# A nanobody against the penicillinase repressor

The starting design is a nanobody that sits against the penicillinase repressor of Bacillota, touching it with all three CDR loops and part of its framework.

Target sequence: MKKLNRLPEAELTVMRAVWRLEPPVPTGAIRARLEKERPWNLSALQTLLARLTERGFLSVGKEGRQNVYTPLVDEGEYLAFESAPFLEGRGLPGLVAALYDSRSVSREELAELRAFLDEAMGKEGDV

Starting nanobody: QVQLVESGGGSVQAGGSLRLSCAASGRTFSIISMAWFRQAPGKERENVAVIIWNGGKTYYAESVKGRFTISRDNAKNTVYLQMNSLKPEDTAVYYCAAILRLRGSSGGNYIELYWGQGTQVTVSS

Modelled complex:
Amino acid sequence: MKKLNRLPEAELTVMRAVWRLEPPVPTGAIRARLEKERPWNLSALQTLLARLTERGFLSVGKEGRQNVYTPLVDEGEYLAFESAPFLEGRGLPGLVAALYDSRSVSREELAELRAFLDEAMGKEGDV
Amino acid sequence: QVQLVESGGGSVQAGGSLRLSCAASGRTFSIISMAWFRQAPGKERENVAVIIWNGGKTYYAESVKGRFTISRDNAKNTVYLQMNSLKPEDTAVYYCAAILRLRGSSGGNYIELYWGQGTQVTVSS
């Protein structure tokens, strides 16, 4: 398996469709989900699914004559995976400050983040 | 980097039950999911069940839903596969797999799969 810092855009688009569906997911269901946005060539989709399986993001199985897919990497884990380079050197507070300074996050979103952090740290806050 | 040891395989009559275990050792803090796969003679290896480490979400192949249960013991870094209502078509070598998120020297993450040696399950009619 080849090392990969992040998925190519087409492969990530397919994974986002898979994460919205109930596993195991048939190829046809994935295509139908993707085609809500734009047409997708079946052969191209099958190639991307094979690459995702080889990379360890999906497992493939059979149900009748069709391939079905189950994610091996959760969307939350992929978010953590993709975010790591942005945290290097500046840390999480630095990233949040940059987003705030660029007006890429709202005050309401910051309040939600604070509430999340208070709850999460309270759950781990026992001595 | 991770060693996986399966146990619990064997022979059973149709309708019976078995419980597989897979103990992980080594860099277990890097595990983001674990799974059971199986491979019958002349067939490709297929996923049977997945457990996502954070949050404990589980997925199952349609052929085993309602009959098999994947679970874990975090303290022992062990996953289990409880197999009930076994059928002859469940006969296969069962493999434990661990999916790791590892960190490269440049700070990027990558995914690696590690496999156990496999344990035979035979279901006679």

Residues are numbered sequentially along each chain, without an antibody numbering scheme. Nothing here is measured: the structures and all effects on binding come from a model.

The target's L72 lies in a loop, where the binder's V50 and I99 rest against it and the binder's S33 hydrogen-bonds to its backbone. Nearby, CDR2 covers the target's P23, T70, P71 and D74. CDR3 reaches the target's K3, F57, E77 and F81, while framework residues F37 and N47 lie on its S59. Each mutant is compared with the parent sequence, meaning the best design up to that point.

## The CDR loops and the target's central face

Y59V in CDR2 with R101L in CDR3: keep or toss, as far as binding goes?

Prediction: Toss; binding worsens greatly. In the parent sequence, Y59 lies across the target's P23, T70 and P71, and R101 forms a salt bridge with E77 while touching F81. The model cannot place the mutant reliably. Losing either the ring or the charge could be responsible.

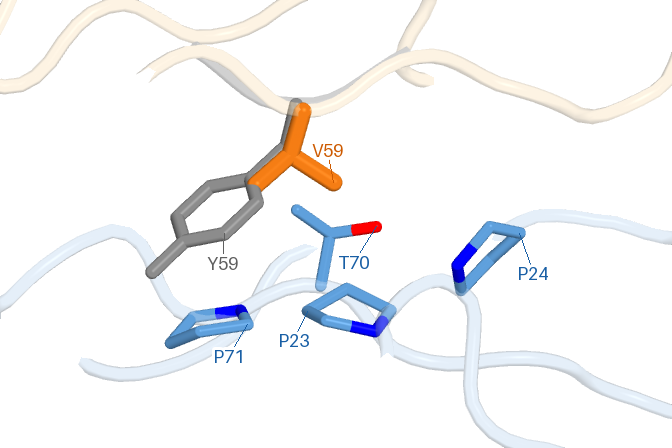
Y59V laid onto the earlier pose near P23, T70 and P71, with the old side chain gray, the new one orange and target residues blue. The close-ups each come from a single predicted structure, whose polar contacts are dashed; a bond that most other predictions lack is treated as absent in the text.

Does binding rise after S33N in CDR1 and I99L in CDR3?

Prediction: No, it falls sharply. Both original residues meet the target's L72, S33 by a hydrogen bond and I99 by packing, and the mutant has no dependable pose. A larger polar group or a differently branched side chain may fit poorly here, but the pair cannot be separated.

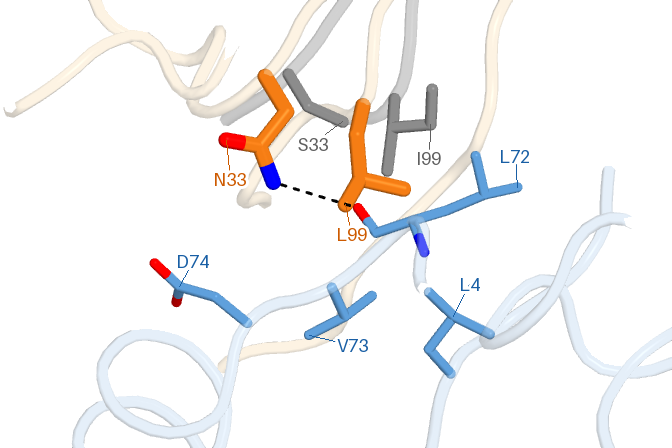
S33N and I99L beside the target's L4, L72, V73 and D74.

Do S33A and the CDR2 substitution N54R together raise binding?

Prediction: They don't; they lower it. Alanine lacks the hydroxyl that serine can offer the target's L72 backbone. N54 only grazes the target's E77, and although arginine might pair with that acid, no trustworthy arrangement emerges. Either substitution could carry the cost.

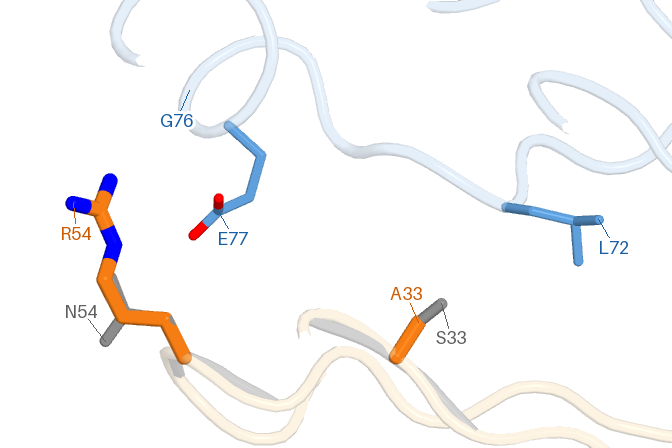
S33A and N54R laid onto the earlier pose near the target's L72, G76 and E77.

Would the nanobody bind better or worse after Y114L, at the end of CDR3?

Prediction: Much worse, apparently. Y114 has no consistent contact with the target, yet the mutant's placement becomes uncertain. The contacts don't explain this; perhaps the aromatic ring supports the shape of CDR3.

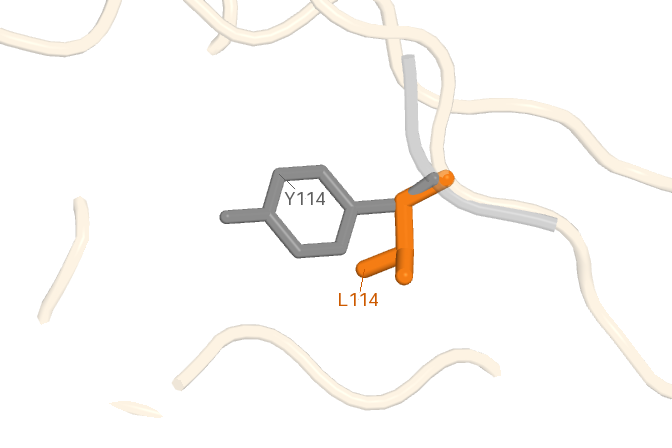
Y114L, with no target residue close enough to be drawn.

Y59L on its own: keep or toss?

Prediction: Toss; binding is far weaker. The contacts of Y59 with the target's P23, T70 and P71 give way to an unresolved pose, and this time a single substitution is responsible. Flat aromatic rings stack well against proline, which suggests why neither leucine nor valine appears to stand in for tyrosine.

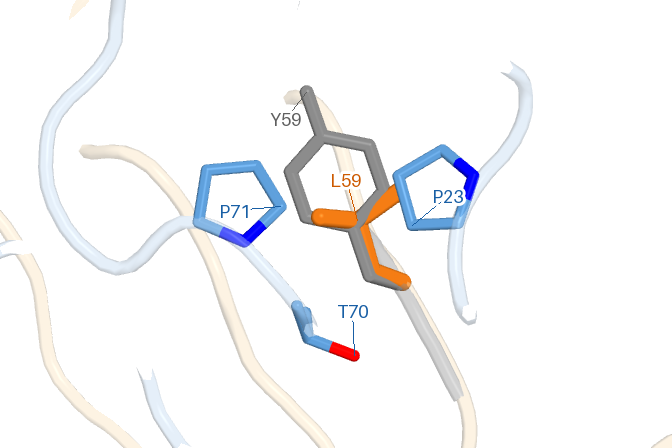
Y59L laid onto the earlier pose beside the target's P23, T70 and P71.

Does binding rise after S33R with N109D in CDR3?

Prediction: No, it drops steeply. Arginine puts a long side chain where S33 meets the target's L72 backbone, and aspartate puts a charge where N109 touches the target's F81. The model finds no convincing fit. Every mutant replacing S33 has now fared worse, though each carries a second substitution.

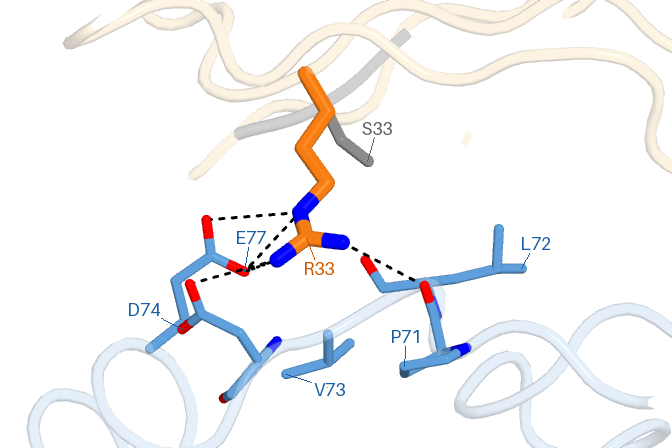
S33R beside the target's P71, L72, V73, D74 and E77.

## CDR3 and the target's N-terminal region

Does I111E, in CDR3, raise binding?

Prediction: It doesn't; it lowers it greatly. I111 rests against the target's F57, whereas the glutamate mutant cannot be positioned with confidence. Burying a carboxylate against a nonpolar surface strips it of water with little in return, a likely reason for the loss.

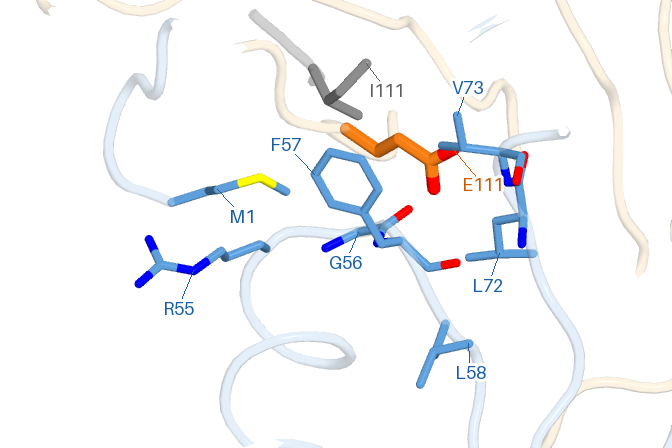
I111E laid onto the earlier pose near the target's G56, F57, L72 and V73.

Would binding be better or worse after G108P, also in CDR3?

Prediction: Better. Glycine skims the target's N5 and proline skims E88, so direct contact explains little. Elsewhere, the binder's N47 gains a backbone hydrogen bond with the target's V60, and V50 reaches T70. In exchange, the binder's Y59 loses P71, N109 loses F81, and K65 loses its hydrogen bond to the P23 backbone.

Proline restricts the backbone and may hold CDR3 in a useful shape. G108P joins the parent sequence, in which I111 now touches the target's L4 and F81 and pairs with the L4 backbone.

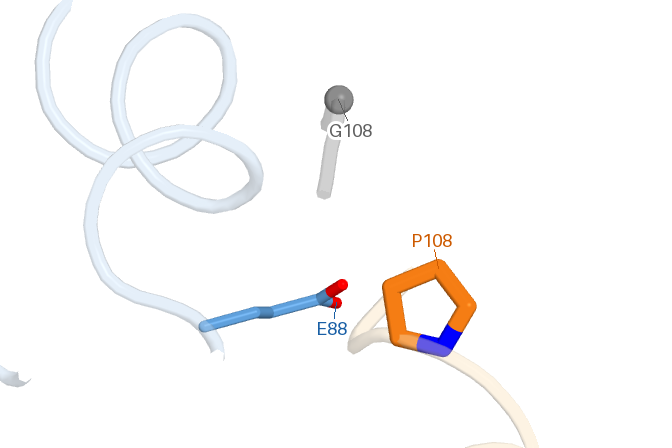
G108P near the target's E88, with the old binder laid onto the new pose.

I111L with L113Y, both in CDR3: keep or toss?

Prediction: Keep; binding improves. L111 retains the contacts of isoleucine and adds the target's V73. Position 113, previously without a lasting contact, now lies against the target's G56 and L72 and forms a backbone hydrogen bond with K2. The binder's E112 also picks up M1.

Glycine has no side chain, so the target's G56 plausibly leaves room for a ring. This mutant cannot divide the credit between the substitutions, and both enter the parent sequence.

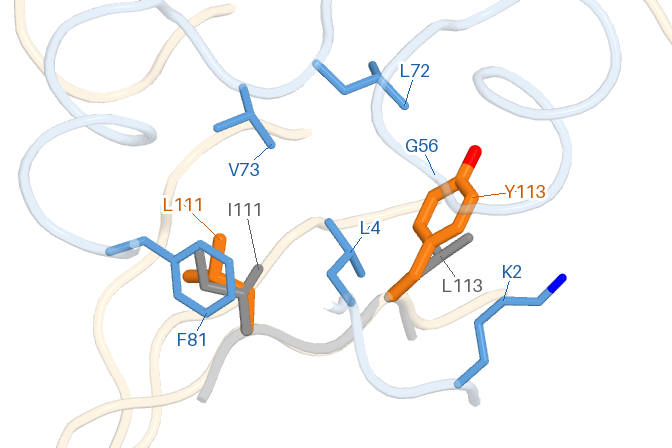
I111L and L113Y among the target's K2, L4, G56, L72, V73 and F81.

## Around the target's L72 and V73

Does binding rise after I32P in CDR1?

Prediction: No, it falls a long way. I32 leans on the target's E77, and with proline there the complex has no reliable pose. Proline removes a backbone NH and limits the loop's angles, so it may distort CDR1 right beside S33 and its hydrogen bond.

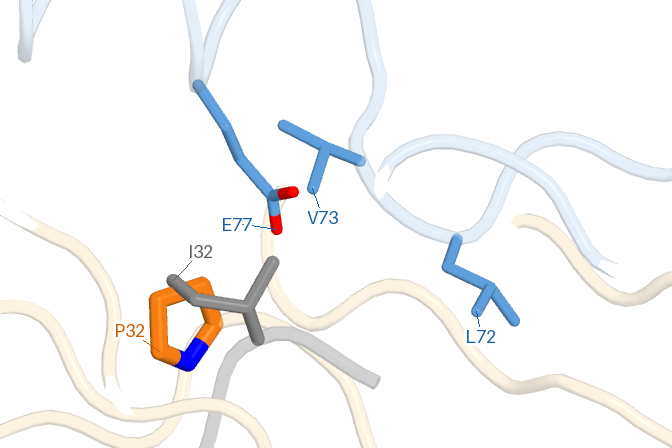
I32P near the target's L72, V73 and E77.

Does L111V combined with Y113G raise binding?

Prediction: It doesn't; binding is much lower. L111 covers the target's L4, V73 and F81, and Y113 covers G56 and L72. With both side chains cut back, the model cannot settle on a placement. Lost nonpolar surface and a looser backbone at the glycine are both plausible causes.

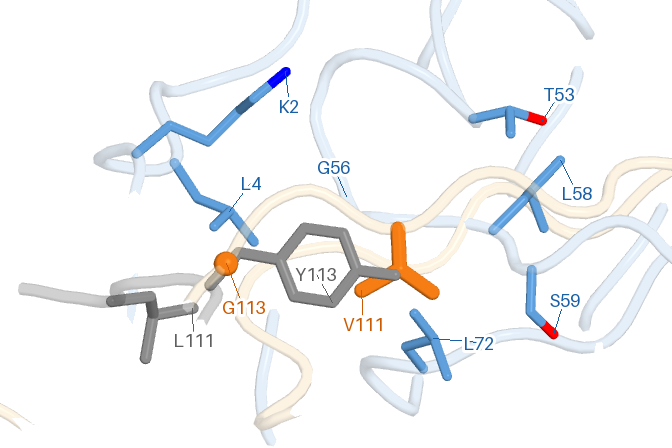
L111V and Y113G laid onto the earlier pose near the target's K2, L4, G56 and L72.

Would the nanobody bind better or worse after I52Y in CDR2?

Prediction: Better. In the parent sequence, I52 only brushes the target's P71, L72 and D74. Tyrosine makes full contact with them and hydrogen-bonds to the P71 backbone. Its longer reach and polar tip seem to suit a loop that offers both nonpolar surface and exposed backbone. I52Y is carried forward.

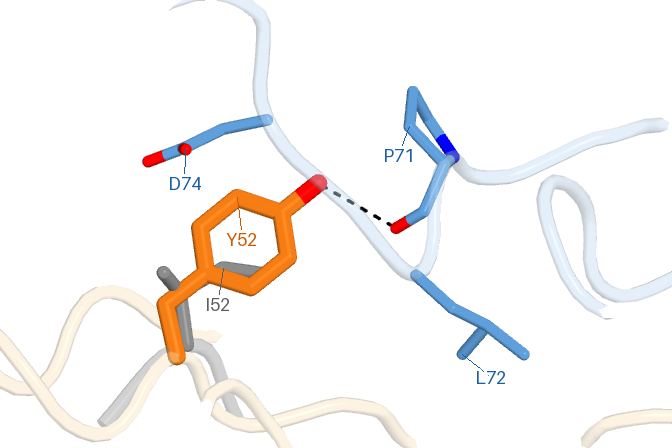
I52Y against the target's P71, L72 and D74.

L111I, which restores the original residue: keep or toss?

Prediction: Toss; binding worsens. Isoleucine preserves the backbone hydrogen bond and the contacts with the target's L4 and F81, but misses V73. The binder's I99 also loses L4 and V73. The two side chains are isomers, so shape appears to decide: leucine branches farther from the backbone and seems to complete this cluster.

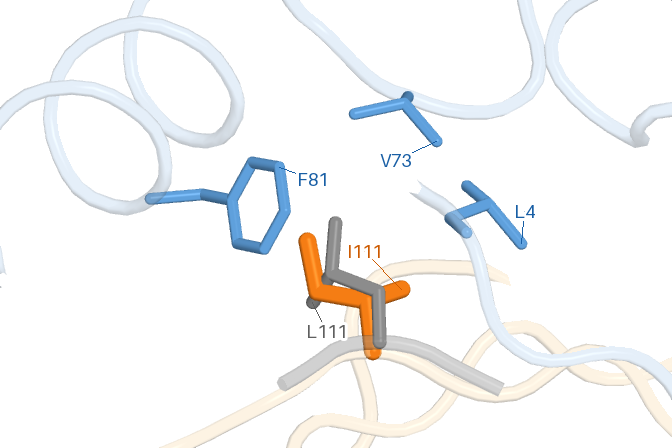
L111I beside the target's L4, V73 and F81.

Does binding rise after I99V?

Prediction: No, it stays about level. Valine keeps the target's L72 and V73 and gives up L4. That contact is apparently dispensable, perhaps because the binder's L111 also covers L4. The parent sequence retains isoleucine.

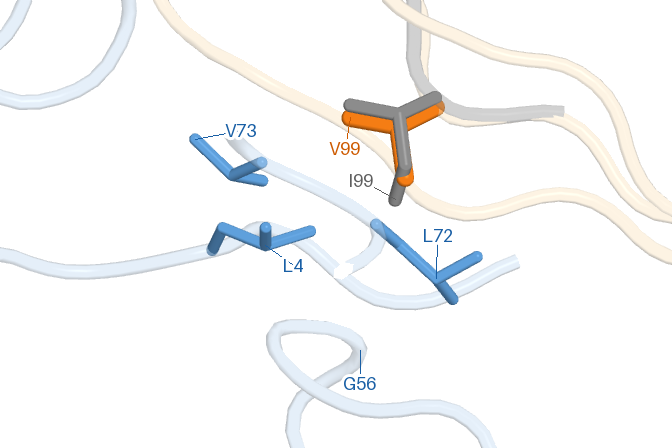
I99V near the target's L4, G56, L72 and V73.

## The C-terminal stretch of CDR3

Do L111R and Y113F together raise binding?

Prediction: They don't; they lower it greatly. The pose shifts. R111 leaves the target's L4 and F81 for R55, G56 and F57, keeping V73 and moving its backbone hydrogen bond to R55. F113 still touches G56 and L72 but loses the backbone bond to K2.

The binder's I32 gains V73 and Y110 gains R55, while N47 loses its bond to V60 and I99 loses L4 and V73. A charge in the nonpolar cluster is the likelier cause, although Y113F is never tested alone.

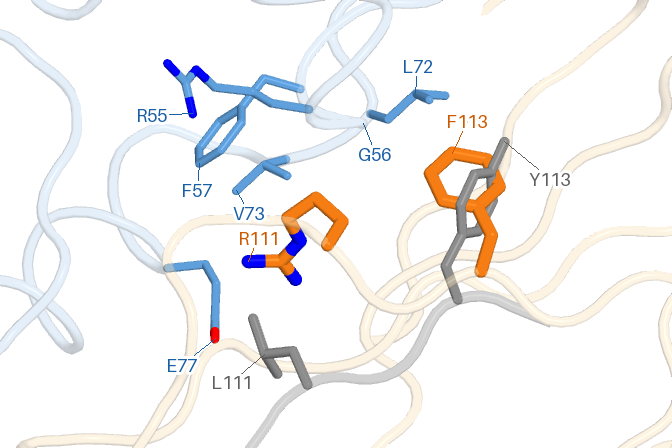
L111R and Y113F near the target's R55, G56, F57, L72 and V73, with the old binder laid onto the new pose.

Would binding be better or worse after Y114F?

Prediction: Neither; it should be similar. Y114 by now touches the target's M1. Phenylalanine does not hold that contact, while the binder's E112 gains K2. Set beside Y114L, made in an earlier parent sequence, this suggests that the ring matters more than the hydroxyl. Y114 stays.

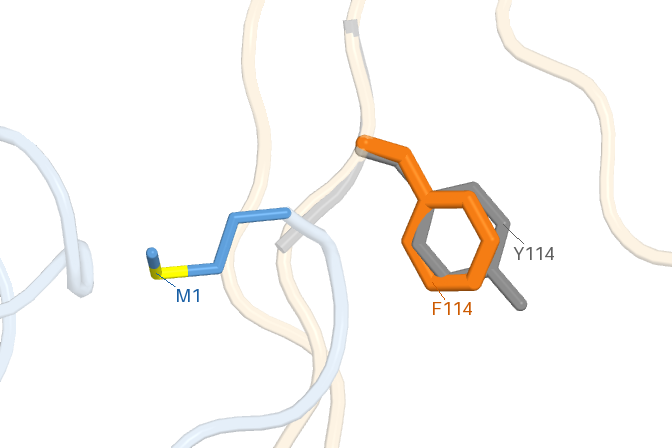
Y114F beside the target's M1.

## The whole interface

The best design overall carries I52Y, G108P, I111L and L113Y. It is predicted to bind far better than the starting design, and the model places its interface with confidence.

Final nanobody: QVQLVESGGGSVQAGGSLRLSCAASGRTFSIISMAWFRQAPGKERENVAVIYWNGGKTYYAESVKGRFTISRDNAKNTVYLQMNSLKPEDTAVYYCAAILRLRGSSGPNYLEYYWGQGTQVTVSS

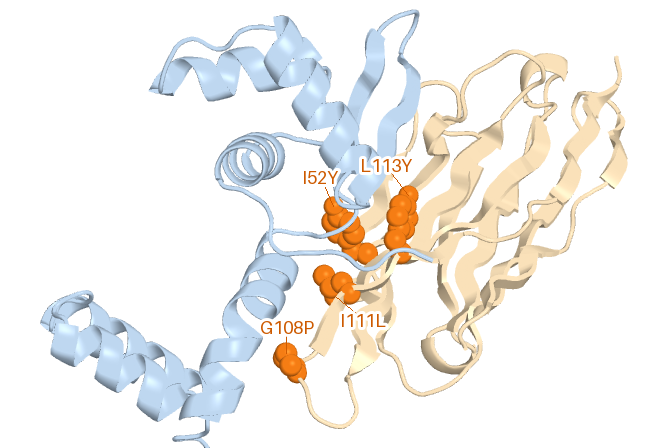
The final complex, with the target pale blue, the binder pale orange and side chains that differ from the start shown as orange spheres.

What does this target want from a binder? The predictions favor nonpolar cover for its L4, L72, V73 and F81, with leucine at binder position 111 and isoleucine or valine at 99. They favor tyrosine at 52 and 59 against the target's proline-bearing surface, proline at 108, and an aromatic ring at 114. A ring at 113 and serine at 33 also look useful, though neither is tested in isolation.

Backbone hydrogen bonds tie the modelled interface together, linking the binder's 111, 113 and 47 to the target's L4, K2 and V60. Salt bridges join the binder's R101, R103 and E44 to the target's E77, E88 and K62, but their individual worth is unknown.

The predictions argue against a charge at 111, proline at 32, smaller aliphatic residues in place of the rings at 59 and 114, and trimming 111 and 113 together.